# Reading a nanobody interface with a Roadblock/LAMTOR2 domain protein

The target is a Roadblock/LAMTOR2 domain-containing protein from Nitrososphaera sp., and the binder is a 124-residue nanobody.

Target sequence: MDLVTREYESLCEGVAGLAPSIIVSAVLSRGKVLASRVRPGIFIPEGKALDKILLQLDLLVGIPRTNEKAFGKVGYVVVNHGSGDHILFPLEGGHVMVVSVAGPYTHQLIQNVQRAIQDVAVRTGQSRS

Starting nanobody: QVQLQESGGGLVQAGGSLRLSCAASGRAFSNYAMGWFRQAPGKEREFVAAVSRDGGSTYYADSVKGRFTISRDNAKNTVFLQMNSLKPEDTAVYYCAGLEAWYIPVDPSSYDYWGKGTQVTVSS

This is the structural model for those sequences.
């Protein structure tokens, strides 16, 4: 396990602890899971259904990144569903962090996740200004 | 909102079978993940089985896996629990429960809607 993957596992674990409403934290590479944490006692979709969902979440970050020249870097994307939100954060190397929440949260949670992501980028030498 | 009503309980000999039904009334049944829980006298309510809102994923407690089958018919607003190879340990009040979610919790406190329950008694 390389340094970046080990750091992503730590990131998922740390983010899962930021709020009790977080049920999934995961890091994706082109729709495939590099690291994840699912809250104990929760079942989530598996198999091809999950594969489709992950590719869709990856694209939801990737599409607006094509406009970064005009509008600056994508900070995060929220997909609001009636049963909860998926909050998507671009990472270096074209990776995406997914934080799925089943209850209320404030913008402070988003800021805390962004800080955790920046800390990983610094530790792995991926940060660029 | 959804209202839930179980049926199909009763007395059965060990090794026998029963099929429980849970009829739902209210809007948008297809938005609900559905589960079956059970409570034996003197015990806490425990997870038995659950099915995702589209019926595509099913989950079971280890104690019932291979013997019980959960299914749903969204056109008829109904969830089923087929119980085969019943044991005296399966004796309990069985409850249907619902949650508007894409995920399935095992903790009863996570479910918003509950039926009144139906008694299943398995004699030795």
């Amino acid at each position: 396990m390389d340094l970046v993957t080990r750091e992503y596992e730590s990131l998922c674990e740390g983010v899962a602890g930021l709020a009790p409403s977080i049920i999934v934290s995961a890091v994706l590479s082109r729709g495939k899971v590099l690291a994840s944490r699912v809250r104990p006692g929760i079942f989530i979709p598996e198999g091809k259904a999950l594969d489709k969902i992950l590719l869709q979440l990856d694209l939801l970050v990737g599409i607006p990144r094509t406009n970064e020249k005009a509008f600056g870097k994508v900070g995060y994307v929220v997909v609001n569903h009636g049963s909860g939100d998926h909050i998507l954060f671009p990472l270096e190397g074209g990776h995406v962090m997914v934080v799925s929440v089943a209850g209320p949260y404030t913008h402070q949670l988003i800021q805390n996740v962004q800080r955790a992501i920046q800390d990983v980028a610094v530790r792995t030498g991926q940060s660029r200004s | 909102q959804v209202q839930l009503q179980e049926s199909g309980g009763g007395l059965v000999q060990a090794g026998g079978s029963l099929r429980l039904s849970c009829a739902a009334s209210g809007r948008a049944f297809s938005n609900y993940a559905m589960g079956w829980f059970r409570q034996a006298p003197g015990k806490e309510r425990e997870f038995v089985a659950a099915v995702s809102r589209d019926g595509g994923s099913t989950y079971y407690a280890d104690s019932v896996k291979g013997r019980f089958t959960i299914s749903r018919d969204n056109a008829k607003n109904t969830v089923f629990l087929q119980m085969n190879s019943l044991k005296p340990e399966d004796t309990a009040v069985y409850y249907c429960a619902g949650l508007e979610a894409w995920y399935i919790p095992v903790d009863p406190s996570s479910y918003d809607y509950w039926g009144k329950g139906t008694q299943v008694t398995v004699s030795s």

Numbering runs sequentially along each chain, without an antibody numbering scheme. All structures and binding effects here are computed from modelled interfaces, not measured.

The starting design sits against the target loop from Gly41 to Pro45. In the binder's CDR3, Ile104 and Val106 make backbone-to-backbone hydrogen bonds with target Phe43 and Gly41, respectively. Both also pack on Phe43, as do framework Phe47 and CDR2 Tyr59. Binder Trp102 and Tyr103 reach toward target Ile23 and its surroundings. This design is the first running best.

## Candidate 1: Trp102Phe and Ile104Val

The modelled interface deteriorates sharply. Binder Trp102 starts against target Ile23, Ile44, Pro45, His86 and Ser100, while Ile104 lies on Phe43. Both mutations remove nonpolar bulk, and the variant has no reliable pose. A smaller ring may cover too little of that broad patch, but the pair does not separate the two effects.

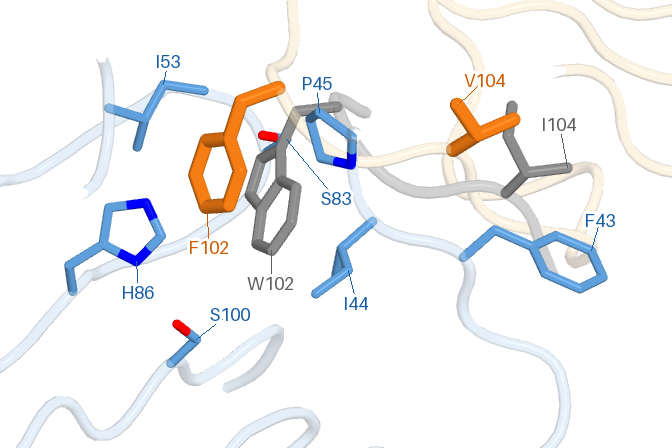
Trp102Phe and Ile104Val, with old side chains in gray, new ones in orange and target residues, including Phe43, Ile44 and His86, in blue. These views use one predicted model apiece and draw its polar contacts as dashes; the text follows the consensus of the predictions, so the two can differ.

## Candidate 2: Arg53Glu and Ile104Thr

Predicted affinity is far lower, and the binder's placement becomes uncertain. CDR2 Arg53 has no stable target contact, so contacts say little about reversing its charge. Threonine keeps the branching of Ile104 but brings a hydroxyl to a spot that packs on target Phe43, which may be a poor match. Either mutation could be responsible.

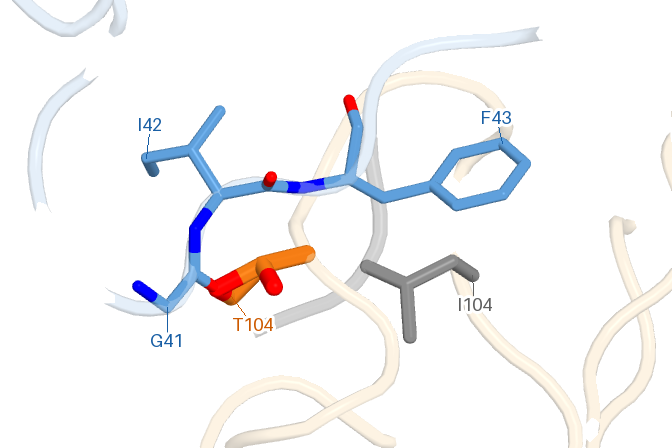
Ile104Thr beside target Gly41, Ile42 and Phe43.

## Candidate 3: Tyr103Arg and Val106Phe

The predicted effect is strongly negative. Binder Tyr103 rests on target Ile23, Ile42 and Ala102, a nonpolar surface with little to offer arginine's charge. Val106 fits against target Gly41 and Phe43, where a ring might crowd the backbone hydrogen bond. With no dependable pose, both explanations remain inferences.

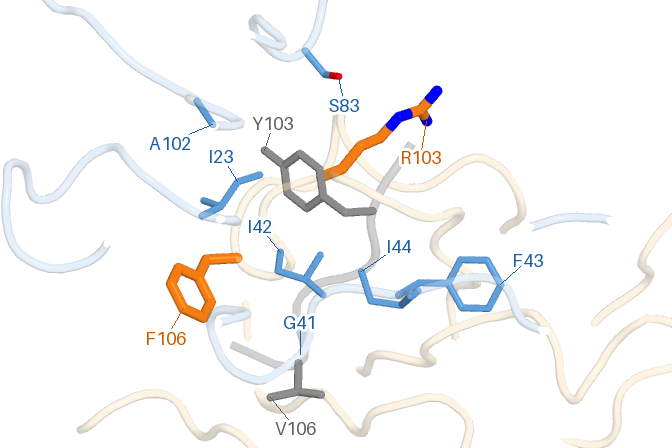
Tyr103Arg and Val106Phe near target Ile23, Gly41, Ile42 and Phe43.

## Candidate 4: Tyr59Phe and Ile104Met

This pair gives much lower predicted affinity and no settled binding mode. Binder Tyr59 packs on target Phe43 and hydrogen-bonds to the Ile44 backbone. Phenylalanine keeps the ring but lacks the hydroxyl, while methionine puts a flexible, unbranched chain at 104. Together they may loosen the hold around Phe43.

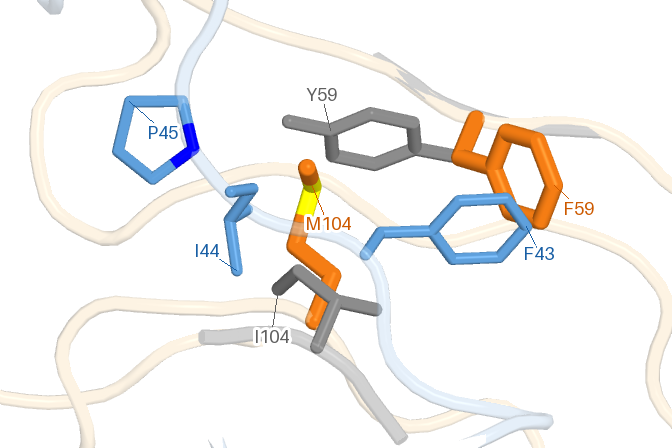
Ile104Met and Tyr59Phe laid onto the earlier pose, with target Phe43, Ile44 and Pro45.

## Candidate 5: Tyr103Ser and Pro105Ala

The modelled interface deteriorates badly, leaving the pose unresolved. Serine is too short to replace the binder's Tyr103 ring on target Ile23, Ile42 and Ala102. Pro105 only grazes target Gly41 and Ile42, but it restrains the backbone between the hydrogen-bonding residues 104 and 106. Lost packing and added flexibility could both matter.

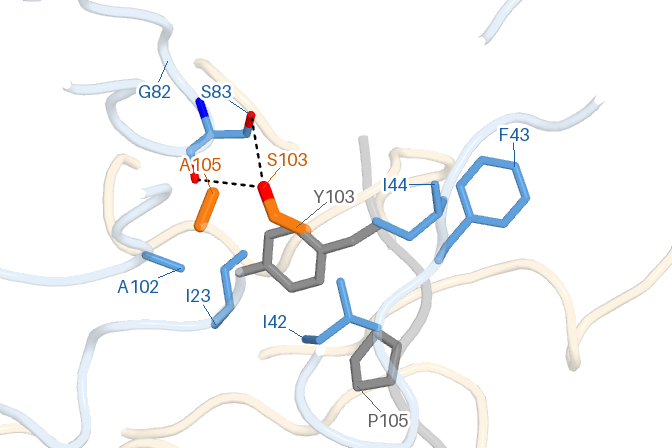
Tyr103Ser and Pro105Ala near target Ile23, Ile42 and Ala102.

## Candidate 6: Tyr103Gly and Pro105Leu

The predicted effect is large and negative. Glycine removes the side chain that covers target Ile23, Ile42 and Ala102. Leucine adds nonpolar bulk near target Gly41 and Ile42 but gives up proline's restraint. No convincing pose emerges, so that bulk evidently does not rescue the pair.

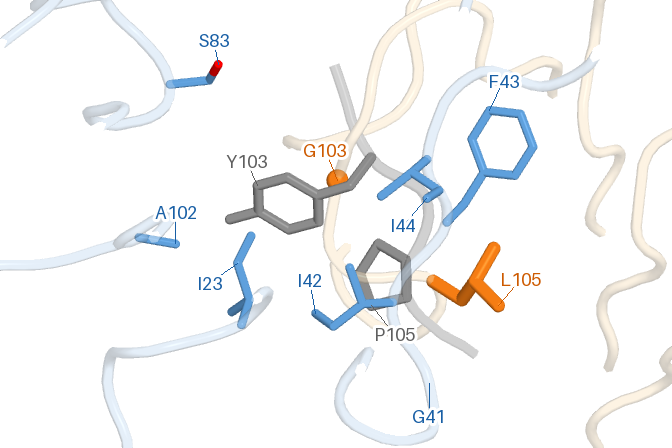
Tyr103Gly and Pro105Leu with target Ile23, Gly41, Ile42 and Ala102.

## Candidate 7: Trp102Leu

On its own, this mutation makes predicted affinity far lower. Leucine remains hydrophobic, but it is much smaller than the flat indole spanning target Ile23, Ile44, Pro45 and His86. The binder no longer docks with any certainty, suggesting that position 102 needs size and shape as well as nonpolar character.

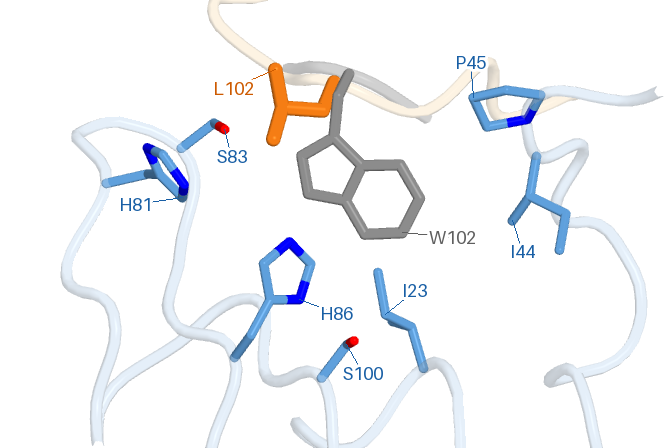
Trp102Leu placed on the earlier pose, among target Ile23, Ile44, Pro45 and His86.

## Candidate 8: Tyr59Asn and Trp102Phe

The modelled interface deteriorates severely, with no trustworthy pose. Asparagine at binder position 59 can form hydrogen bonds, but it lacks tyrosine's reach toward target Ile44 and its ring against Phe43. Phenylalanine also shrinks the surface offered to target Ile23 and His86. Their individual costs are unknown.

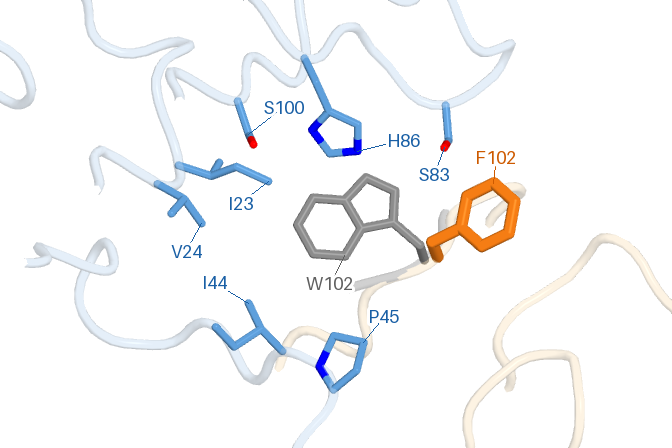
Trp102Phe overlaid on the earlier pose, with target Ile23, Val24, Ile44 and His86.

## Candidate 9: Glu100Leu and Trp102Phe

Predicted affinity is much lower, and the model cannot place the binder reliably. CDR3 Glu100 only brushes target Ser83, so leucine has no obvious nonpolar partner there. Trp102Phe has now accompanied different mutations with the same result. That points toward the lost indole, although the mutation is never tested alone.

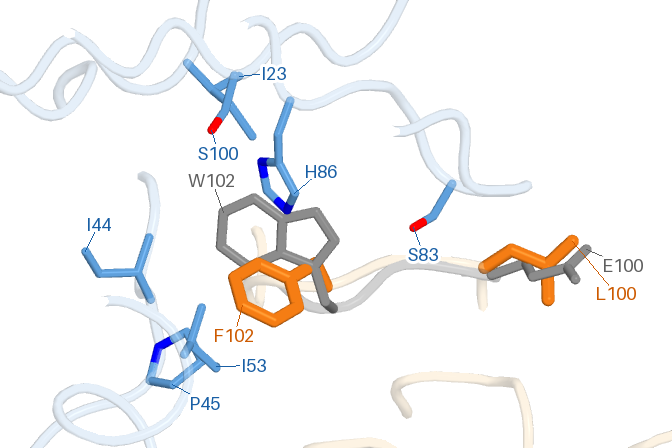
Trp102Phe and Glu100Leu laid onto the earlier pose, near target Ile23, Ser83 and His86.

## Candidate 10: Tyr59Val

This single CDR2 mutation has a strongly negative predicted effect. Valine offers neither the aromatic face that meets target Phe43 nor a hydroxyl for the Ile44 backbone. The pose becomes uncertain, suggesting that Tyr59 is an anchor, without showing which of its features matters more.

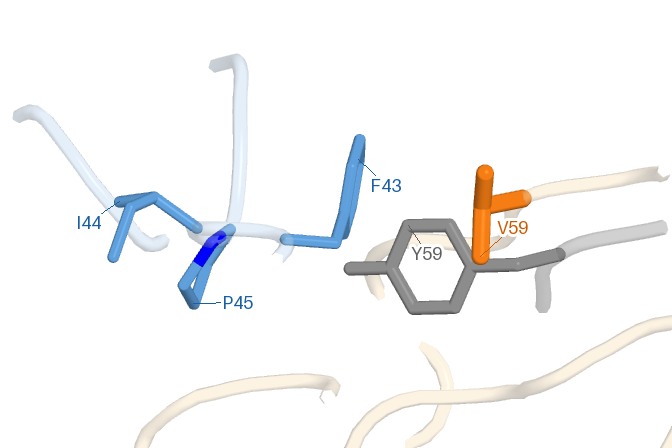
Tyr59Val beside target Phe43, Ile44 and Pro45.

## Candidate 11: Tyr103Val

The modelled interface deteriorates greatly. Valine is chemically compatible with target Ile23, Ile42 and Ala102, yet no dependable pose remains. A short, branched side chain probably cannot bridge these residues the way the binder's tyrosine ring does.

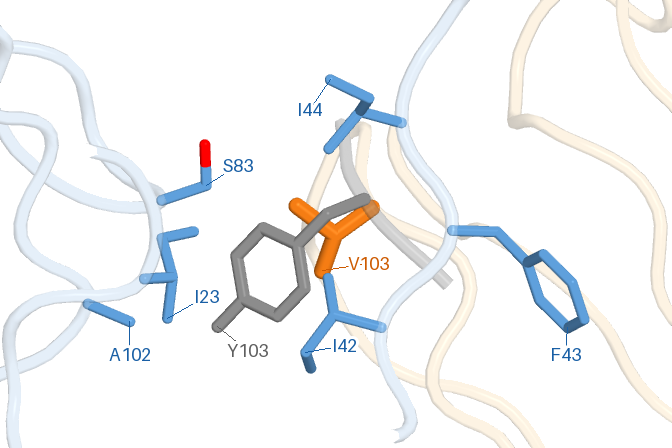
Tyr103Val superimposed on the earlier pose, with target Ile23, Ile42 and Ala102.

## Candidate 12: Ile104Leu

Predicted affinity ends up far lower, with no clear docking arrangement. Binder Ile104 both packs on target Phe43 and pairs with its backbone. Leucine is the same size but branches one carbon farther out. Branching at the beta carbon favors an extended backbone, so isoleucine may support that pairing better, or simply fit the space better.

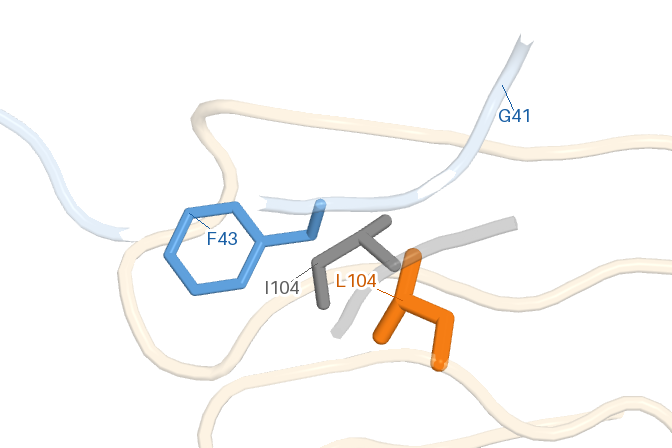
Ile104Leu next to target Gly41 and Phe43.

## Candidate 13: Tyr103Glu

The predicted effect is heavily negative, and the pose is left in doubt. The binder trades a ring for a carboxylate facing target Ile23, Ile42 and Ala102. Burying that charge would be costly, but since valine also fares poorly, losing the ring is the more general explanation.

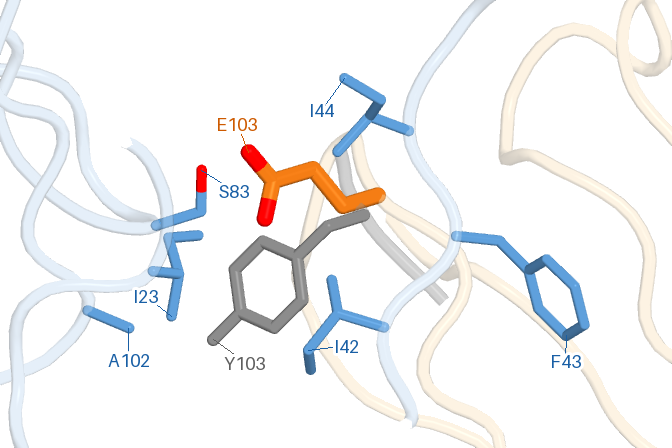
Tyr103Glu set onto the earlier pose, near target Ile23, Ile42 and Ala102.

## Candidate 14: Tyr59Asp and Ile104Leu

The modelled interface deteriorates markedly, with no credible pose. Both binder positions start against target Phe43, and aspartate replaces an aromatic neighbor with a short, charged one. Ile104Leu alone already causes a large predicted loss, so this pair says little about aspartate itself. The starting design remains the running best.

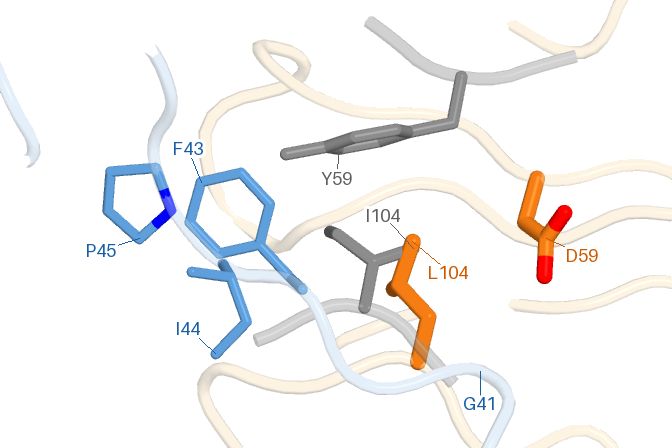
Ile104Leu and Tyr59Asp with target Gly41, Phe43, Ile44 and Pro45.

## Candidate 15: Arg53Trp and Ile104Val

The modelled interface improves, and both mutations carry forward in a new running best. Val104 keeps the backbone hydrogen bond with target Phe43, consistent with a preference for nonpolar beta branching, though its packing there drops away in this model. Trp53, like the arginine before it, makes no stable target contact.

Elsewhere, binder Ser52 and Ser57 now pack on target Pro45, while Trp102 loses that contact. A small shift that brings CDR2 closer may explain the gain, but neither mutation can be credited alone. Valine's tolerance here also makes Trp102Phe the likelier problem in candidate 1.

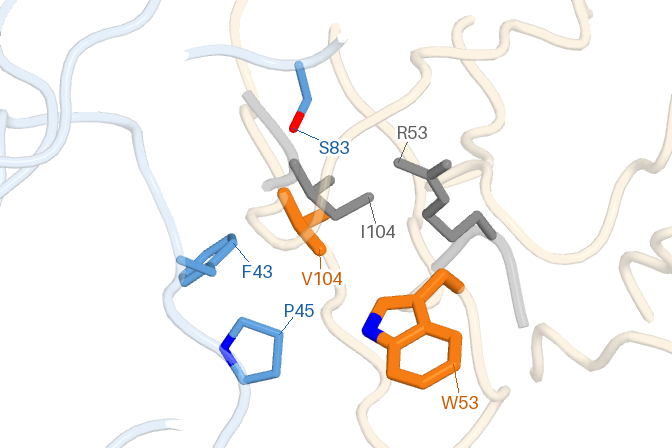
Ile104Val and Arg53Trp with target Phe43, Pro45 and Ser83.

## Candidate 16: Ala101Thr and Pro105Gly

Predicted affinity is lower than for the running best, so neither mutation is kept. Binder position 101 skims target Ser83 before and after, and position 105 likewise stays in marginal contact with Gly41 and Ile42. These contacts do not explain the loss. Glycine may make CDR3 too flexible, though threonine could also contribute.

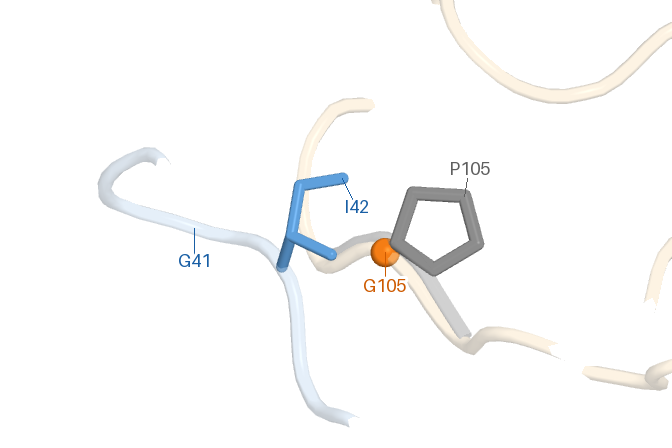
Pro105Gly beside target Gly41 and Ile42.

## Candidate 17: Ser52Ala

The predicted effect is positive, and this becomes the running best. Binder position 52 packs on target Pro45 as either serine or alanine. Removing the hydroxyl leaves a methyl group, plausibly a better partner for proline's nonpolar ring. Binder Pro105 also gains packing against target Ile42, hinting at a closer fit along the loop.

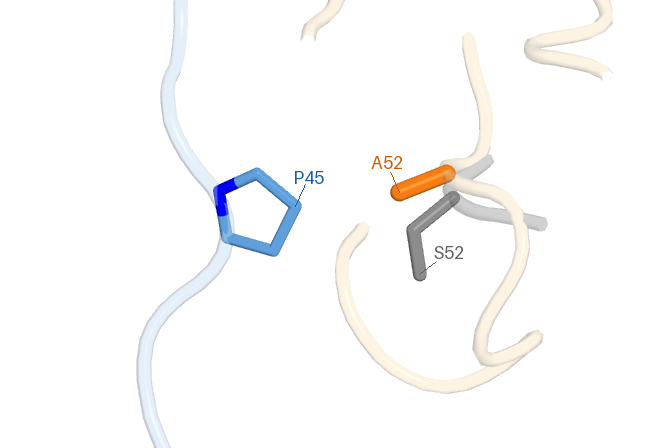
Ser52Ala against target Pro45.

## Candidate 18: Asp54Trp and Trp102Arg

Predicted affinity is far lower, no reliable pose remains, and the running best stands. In that design, binder Trp102 packs on target Ile23, Val24, Ile44 and His86, a mostly nonpolar setting that probably suits arginine poorly. CDR2 Asp54 only just reaches target Pro45, and a bulky tryptophan might disturb the nearby packing. The two effects cannot be separated.

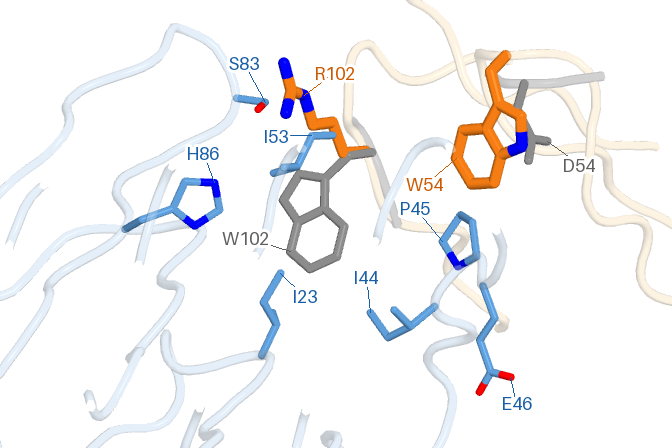
Trp102Arg and Asp54Trp laid onto the earlier pose, with target Ile23, Ile44, Pro45 and His86.

## The final design and what this target wants

The overall best is candidate 17, carrying Ser52Ala, Arg53Trp and Ile104Val. Its predicted affinity is far higher than the starting design's, although confidence in the modelled interface is only moderate.

Final nanobody: QVQLQESGGGLVQAGGSLRLSCAASGRAFSNYAMGWFRQAPGKEREFVAAVAWDGGSTYYADSVKGRFTISRDNAKNTVFLQMNSLKPEDTAVYYCAGLEAWYVPVDPSSYDYWGKGTQVTVSS

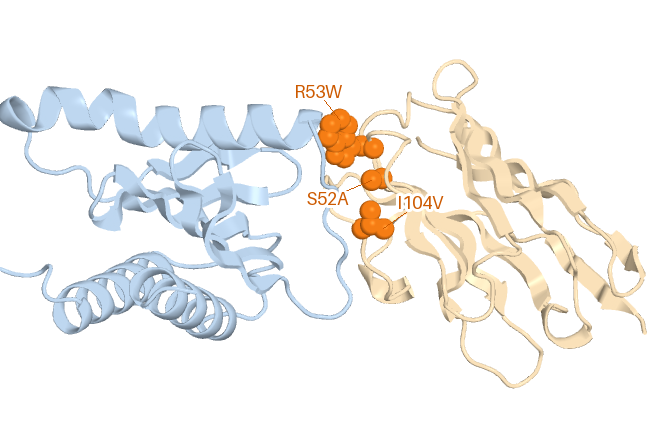
The whole final complex, with the target in pale blue, the binder in pale orange and side chains that differ from the start as orange spheres.

The predictions favor backbone pairing with the target's Gly41 to Pro45 loop, surrounded by well-fitted nonpolar side chains. Binder Val104 and Val106 supply the hydrogen bonds, and in the final model both pack on target Phe43. Position 104 appears to want isoleucine or valine. Binder Phe47 and Tyr59 add aromatic packing on Phe43, and tyrosine remains the favored choice at 59 even though its hydrogen bond to Ile44 is not seen in the final model.

Large aromatics are favored at binder positions 102 and 103: tryptophan against target Ile23, Val24, Ile44 and His86, and tyrosine against Ile23, Ile42 and Ala102. Small residues suit the approach to target Pro45, where Ala52 and Ser57 pack, with alanine preferred to serine at 52. Pro105 packs on target Ile42 and is worth retaining, though it is only ever changed in pairs. Trp53 has no demonstrated contact role.

The predictions argue against shrinking or charging the aromatics at binder positions 59, 102 and 103, and against assuming that any hydrophobic residue will do. Even the seemingly conservative move from isoleucine to leucine at 104 carries a large predicted cost.